A minibinder against a DUF86 domain-containing protein

The target was a DUF86 domain-containing protein from the Bacteroidota/Chlorobiota group: MPGNDIVLHKFQIIHESILIILDRFKVVKNPDDFMLTPDGVMRLDSIAIRLQSIGESIKKIYKYRPELLKNYNEINWQEIIKFRDFISHNYEIINPEVVFNTCKNELPVLKTTIEKIIKENF

The starting binder was a helical miniprotein of 74 residues: SLLFLFPFARQIAYFFLKQKLGPGATNKAQRRALKGSSELRKQAYRVLKKYLGDDLNEEIFEEFLKAYFALDKQ

Predicted complex (target, then binder):
């Protein structure tokens, strides 16, 4: 069974990944920006890979400590895991509107929840 | 939960509709095609049901479509 140090490290990696994504997202004004230029597409791919990595880390934490995550129901942890599982099998076709909405409306909430989990449990 | 099915369902629908309409089909083109064809909506339901299982029924799918088509008013 993974110890508290390993689980804390996974939360810290998730938090760092969110910060990187939000920094890269700062220049994106609307979903179409991802598709207009080669730089936009590269940014979309970079963000999508990191979102997938966050989902994988959440999947592992959910397996190891499901009751820990269930205490924070403002996040639908199972949806994040299902989304990550779908994307891992269908690499070519991520929806830029979903990525945009995730970065704009969902990641700030996830960031705050991860910070709260770290503070309250570690 | 805050309509948590919509991001996942939107991603599945995007995958399906790109396959159906071609790799250049934008989100707006996909919404237009789905709105205009009951047969395409039936096919979308079957694909979503495959991935979502018991989380989806016809009532929930109609709620999904209402929200999905409302994205045109962004």
């Amino acid at each position: 069974m993974p110890g508290n140090d390993i689980v804390l490290h996974k939360f810290q990696i998730i938090h760092e990944s969110i910060l990187i994504i939000l920094d890269r997202f700062k220049v994106v004004k609307n979903p179409d920006d991802f598709m207009l230029t080669p730089d936009g597409v590269m940014r979309l791919d970079s963000i999508a890979i990191r979102l997938q990595s966050i989902g994988e880390s959440i999947k592992k934490i959910y397996k190891y400590r499901p009751e820990l995550l269930k205490n924070y129901n403002e996040i639908n942890w199972q949806e994040i895991i299902k989304f990550r599982d779908f994307i891992s099998h269908n690499y070519e076709i991520i929806n830029p509107e979903v990525v945009f909405n995730t970065c704009k409306n969902e990641l700030p909430v996830l960031k705050t929840t991860i910070e709260k989990i770290i503070k309250e449990n570690f | 939960s805050l309509l948590f099915l919509f991001p996942f369902a939107r991603q599945i629908a995007y995958f399906f509709l790109k396959q159906k309409l071609g790799p250049g089909a934008t989100n707006k083109a996909q919404r237009r095609a789905l709105k205009g064809s009951s047969e395409l909506r039936k096919q979308a339901y079957r694909v979503l049901k495959k991935y979502l299982g018991d989380d989806l029924n016809e009532e929930i799918f109609e709620e999904f479509l209402k929200a999905y088509f409302a994205l045109d008013k962004q």

The site centred on a hydrophobic patch formed by target F83, F86, I87, I93, I94 and V98, with charged residues such as E79, K82, E97 and E106 around it. The binder laid its first helix across this patch, making contact through F4, F8, R10, Q11, I12, Y14, F15 and K18, while N27, R31, Y51 and D55 contributed from elsewhere in the fold.

All structures and binding outcomes here were computed, and none came from an assay. Each variant was made from the best design so far, called the reference, and compared with it. Substitutions always refer to the binder.

With the starting design as the baseline, F4→S/Q11→D lowered predicted affinity. Binder F4 had rested against target N76, while Q11 lay among target F83, F86, I87 and I94 and hydrogen-bonded to the backbone of I93 and N95. The variant could not be placed reliably. A carboxylate probably suited that hydrophobic setting poorly, although the loss of the ring at position 4 may also have mattered.

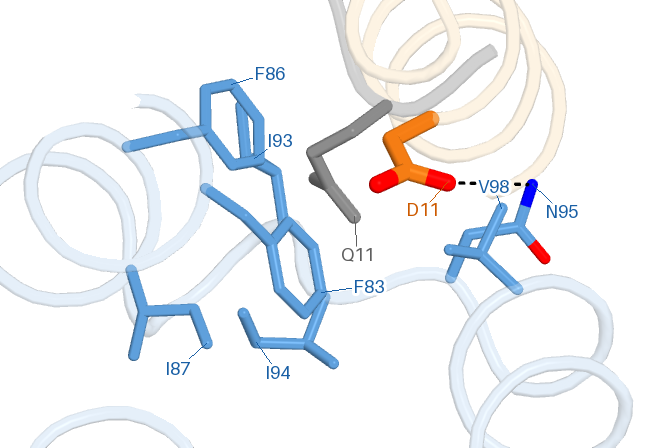
Q11→D, with the old side chain in gray, the new one in orange, and target F83, F86, I87, I93, I94, N95 and V98 in blue. These views use one predicted model apiece and draw its polar contacts as dashes; the text counts only contacts that most of the models share.

P7→L outperformed the reference in predicted binding and replaced it. The proline, in the first helix, had only grazed target F83 and V98. Leucine reached target E106, and binder F4 shifted from target N76 to I80 and F83, although R10 lost its contact with target V98. Leucine offers more nonpolar surface and restores a backbone NH, so both packing and helix geometry may have benefited.

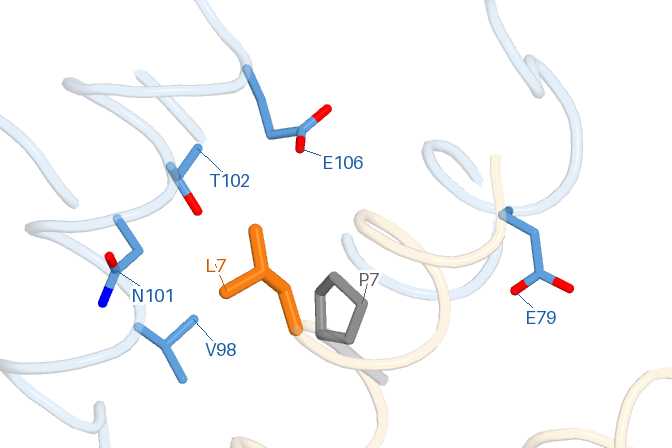
P7→L beside target E79, V98, N101, T102 and E106.

F4→E/Q11→N/Y14→H sharply lowered predicted binding, leaving no dependable model of the complex. In the reference, binder F4 touched target E79, I80, F83 and E106, and Y14 covered the target stretch from I93 to P96. Glutamate would bring negative charge between two acids, asparagine might fall short of the backbone that Q11 reached, and histidine offers a smaller ring. Their effects could not be separated.

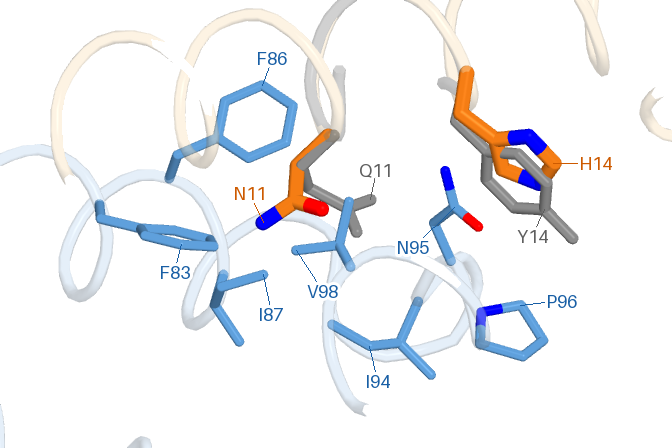
Q11→N and Y14→H laid onto the reference pose, with target F83, F86, I87, I94, N95, P96 and V98.

L52→M kept predicted affinity at about baseline and was not retained. In the third helix, leucine had skimmed target E79 and K82, and methionine merely brushed K82. Binder L7 gained a contact with target V98, but position 52 itself seemed too peripheral for so conservative an exchange to matter.

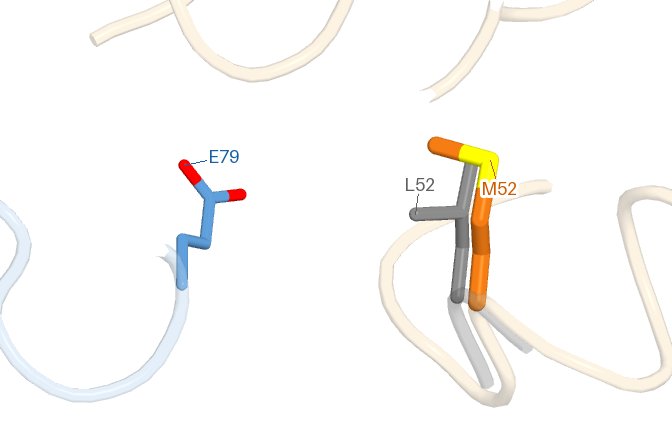
L52→M near target E79.

Q11→K fell far below the reference in predicted binding, and its placement on the target was uncertain. This substitution isolated position 11. Glutamine's neutral amide can both donate and accept hydrogen bonds, which suits target backbone surrounded by hydrophobic side chains. Lysine's longer side chain can only donate, and its charge was probably costly to bury.

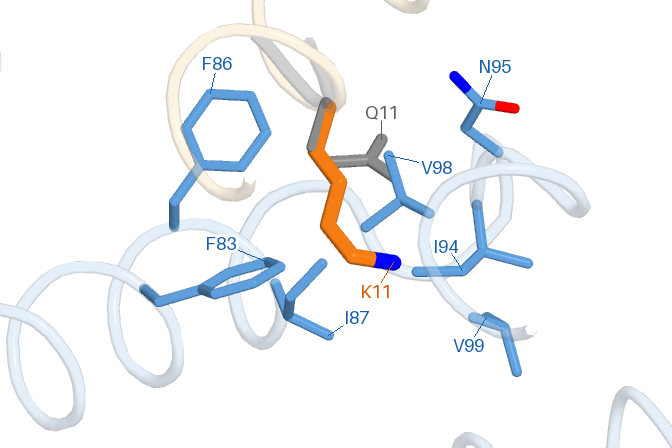
Q11→K superposed on the reference pose, among target F83, F86, I87, I94, N95, V98 and V99.

L3→F held modelled binding roughly steady, so leucine stayed. Near the start of the first helix, L3 lay against target E106, and the ring extended that contact to N105. Extra hydrophobic bulk apparently bought little on this polar edge.

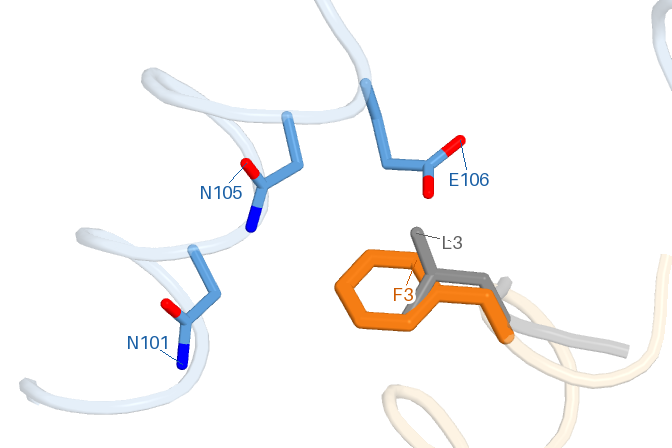
L3→F alongside target N101, N105 and E106.

Relative to the reference, F8→I/R10→M raised predicted affinity, and both were carried forward. Methionine traded arginine's salt bridge to target E97 for packing against E97 and V98. Isoleucine kept target K82 and F83 but lost F86. Meanwhile, binder L7 moved from target E106 to V98, and Q11 and F15 lost contact with target F83 and F86, respectively. Better nonpolar coverage of V98 was a plausible source of the gain, but neither substitution was tested alone.

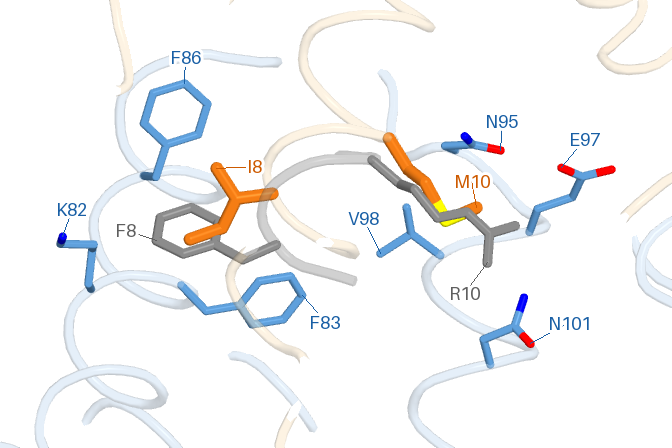
F8→I and R10→M with target K82, F83, F86, N95, E97, V98 and N101.

F4→M/I12→V/R31→A was predicted to underperform the reference. Methionine kept the partners of F4, and valine still met target F86, but alanine removed the salt bridge from the second helix to target E97. Binder M10 and Q11 also lost target V98 and I87, respectively. The missing charge pair was a likely contributor, and new contacts from binder S1, F15 and L71 evidently did not compensate.

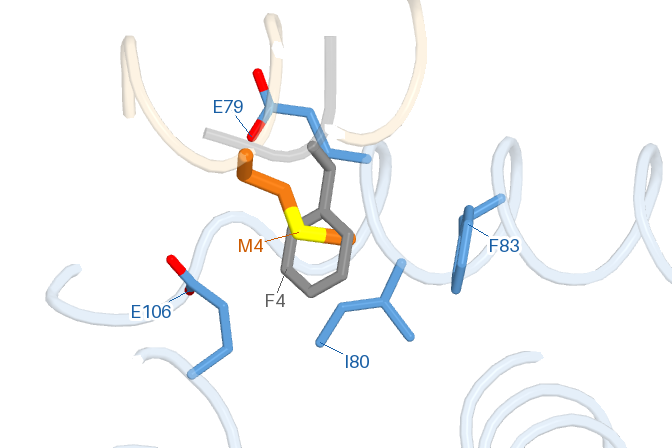
F4→M against target E79, I80, F83 and E106.

With F4→M/L5→R/Y14→T, computed binding dropped steeply. Arginine turned a glancing contact with target E79 into a salt bridge, while methionine lost E79 and kept I80, F83 and E106. Threonine hydrogen-bonded to target N95 but gave up the tyrosine's contacts with I93, I94 and P96. The new polar interactions may have been a poor exchange for that broad aromatic cover.

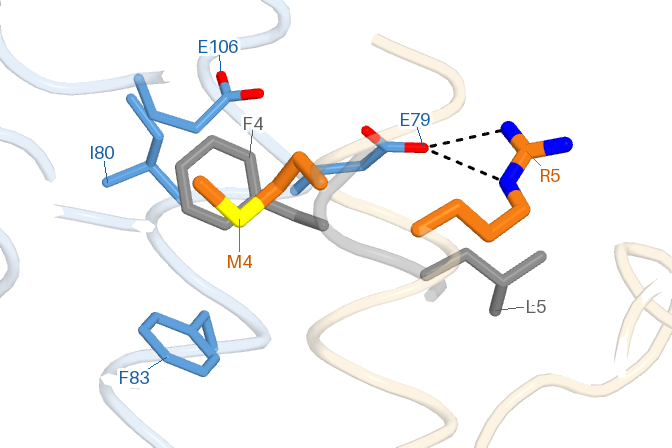
F4→M and L5→R next to target E79, I80, F83 and E106.

Q11→I/I12→V/Y51→F took predicted affinity far below baseline, and no trustworthy binding mode emerged. Binder I12 and, from the third helix, Y51 had both leaned on target F86, and their replacements were conservative. Isoleucine at 11, however, could not make glutamine's side-chain hydrogen bonds. That made it the main suspect and suggested that hydrophobicity alone was insufficient there.

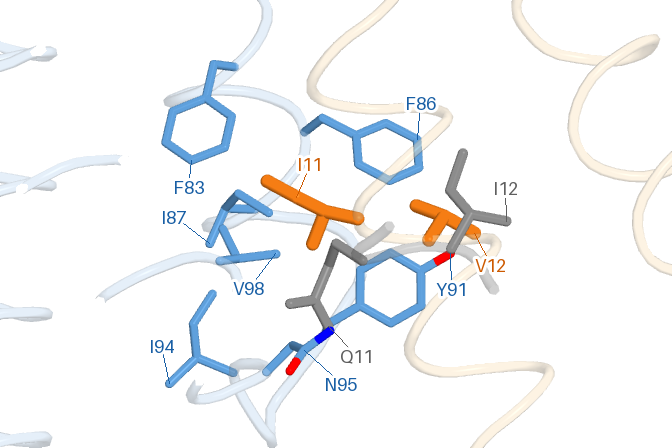
Q11→I and I12→V laid onto the reference pose, with target F83, F86, I87, Y91, I94, N95 and V98.

L2→S/L7→H/N27→H trailed the reference in predicted binding. Position 2 remained marginal. In the second helix, H27 exchanged asparagine's hydrogen bond to target N95 for one to E97 and reached target P31 and D32. H7 kept leucine's neighbours, target F83 and V98, but set a polar ring against them, which may have been the cost. Binder F4 and I8 also lost target E106 and K82, respectively.

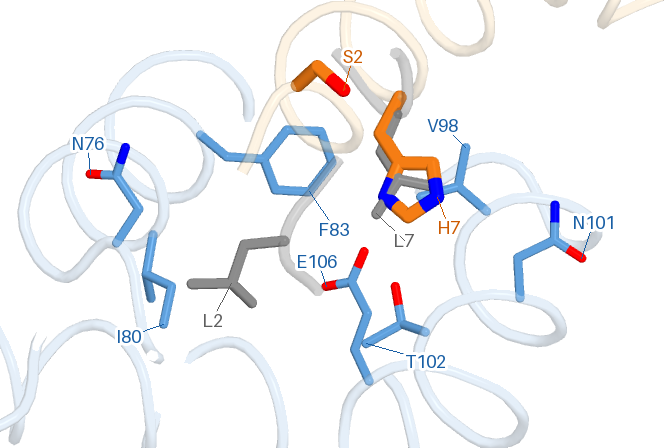
L7→H and L2→S with target N76, I80, F83, V98, N101, T102 and E106.

F4→L/I8→F/Q19→K raised predicted binding and became the reference. The restored ring at position 8 spanned target E79, K82, F83 and F86, where isoleucine had reached only K82 and F83. L4 kept target E79, I80 and F83 but released E106, and position 19 made no lasting contact before or after. Binder L3, L7 and Q11 gained target N105, N101 and F83, respectively. Aromatic packing at 8 probably helped, which would imply that the earlier gain owed more to M10 than to I8.

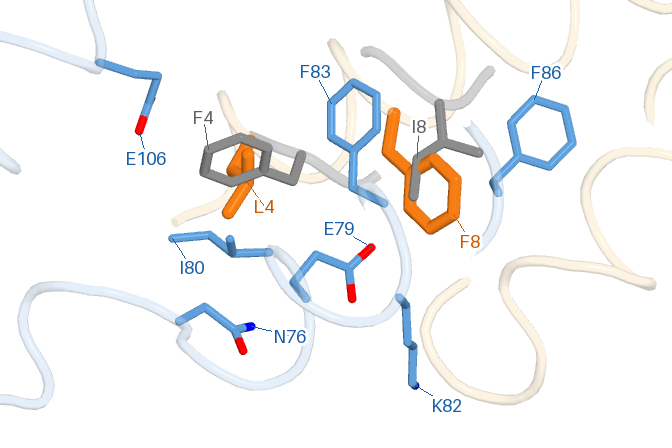
F4→L and I8→F among target N76, E79, I80, K82, F83, F86 and E106.

Against this new baseline, L7→N lowered predicted affinity. Leucine had fitted against target V98, N101 and T102. Asparagine kept V98 and hydrogen-bonded to N101, but lost T102. The bond apparently did not repay the lost nonpolar packing and the cost of stripping water from an amide, in keeping with the histidine variant.

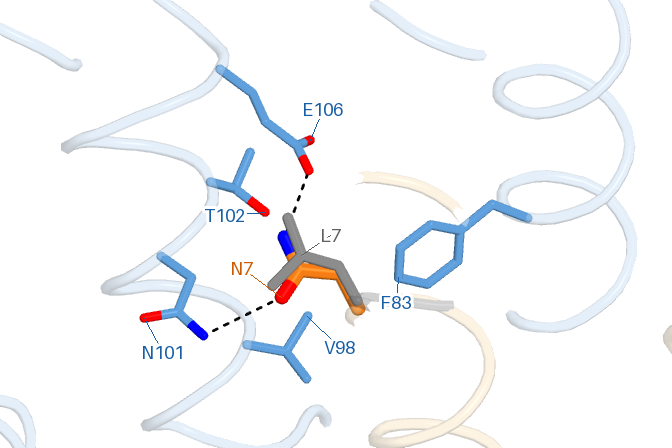
L7→N facing target F83, V98, N101, T102 and E106.

S1→N/L3→K/F8→V underperformed the reference in modelled binding. Binder S1 had hydrogen-bonded to target E106 and L3 had lain across N105 and E106, yet both replacements only brushed E106, despite lysine's complementary charge. Valine retained just target F83, losing E79, K82 and F86. Binder L7 picked up target E106, but the helix seemed to have lost too much contact overall.

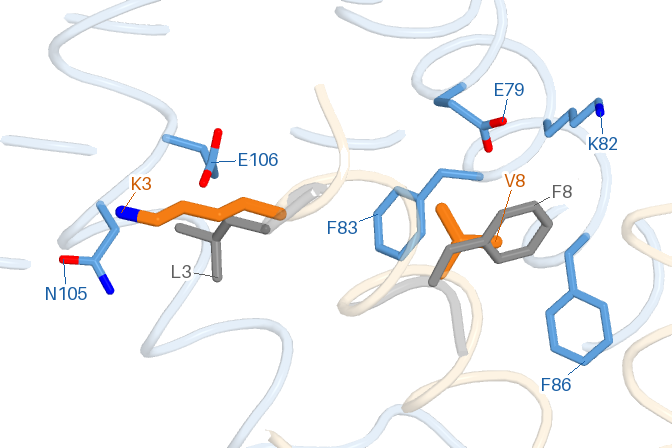
F8→V and L3→K with target E79, K82, F83, F86, N105 and E106.

L5→D/L7→M/F8→Y greatly lowered predicted binding, and the complex was too uncertain for new contacts to explain why. Aspartate may have repelled target E79, which L5 had grazed. Tyrosine added a hydroxyl where F8 met target E79, K82, F83 and F86, and methionine changed the shape presented to target V98, N101 and T102. Any of these could have contributed.

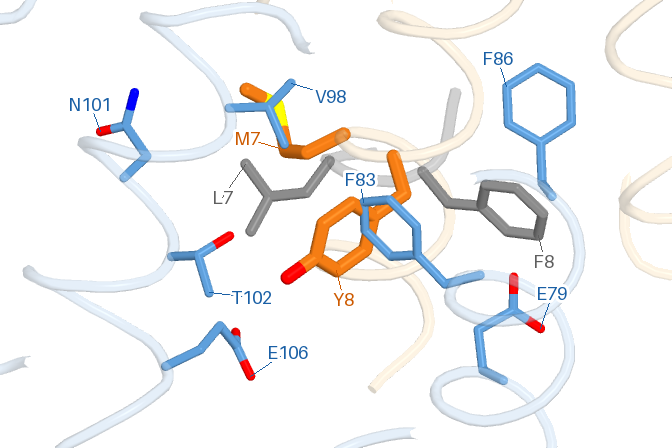
F8→Y and L7→M superposed on the reference pose, with target E79, F83, F86, V98, N101, T102 and E106.

Compared with the reference, F15→V raised predicted affinity and was kept. Phenylalanine, further along the first helix, had touched target F86 and N90. Valine held both and added I93, a contact F15 had made in the starting design but no longer did. The compact side chain perhaps fitted more easily against this target loop.

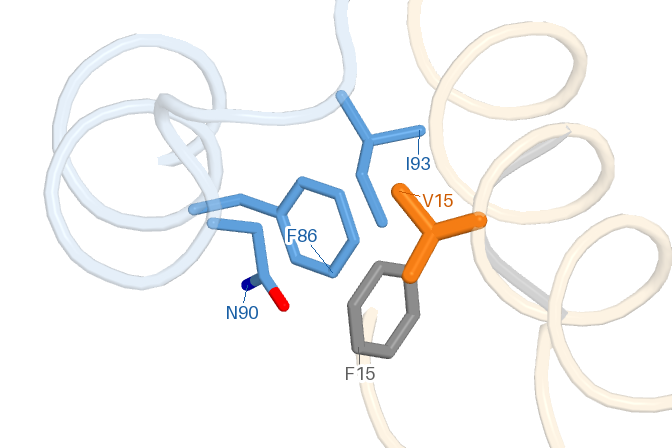
F15→V beside target F86, N90 and I93.

That variant was the best overall, with far better predicted binding than the start. It carried F4→L/P7→L/R10→M/F15→V/Q19→K, position 8 having returned to phenylalanine.

Its sequence was: SLLLLFLFAMQIAYVFLKKKLGPGATNKAQRRALKGSSELRKQAYRVLKKYLGDDLNEEIFEEFLKAYFALDKQ

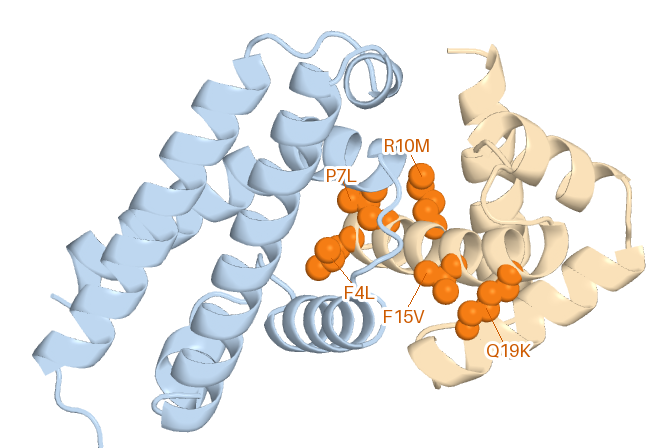
The final complex, with the target in pale blue, the binder in pale orange, and side chains that differ from the start as orange spheres.

Taken together, the predictions favored a largely hydrophobic helical face built around a neutral polar anchor, binder Q11, bonded to the backbone of target I93 and N95. They favored leucine at 7 against target V98, N101 and T102, and compact valine at 15 by target F86, N90 and I93. Evidence from combined substitutions, and therefore less direct, supported phenylalanine at 8 across target F83 and F86, tyrosine at 14 over target I93 to P96, methionine at 10 beside target V98, and leucine at 4 near target F83. Outside that helix, the best model kept binder N27 hydrogen-bonded to target N95, Y51 against target F86, and salt bridges from R31 to target E97 and from D55 to target K82.

The predictions argued against replacing Q11 or making position 7 polar and, more tentatively, against shrinking Y14, removing R31 or placing acids near target E79 and E106. Added bulk at the edge made little difference, and new hydrogen bonds or salt bridges did not rescue variants that gave up packing on the hydrophobic patch.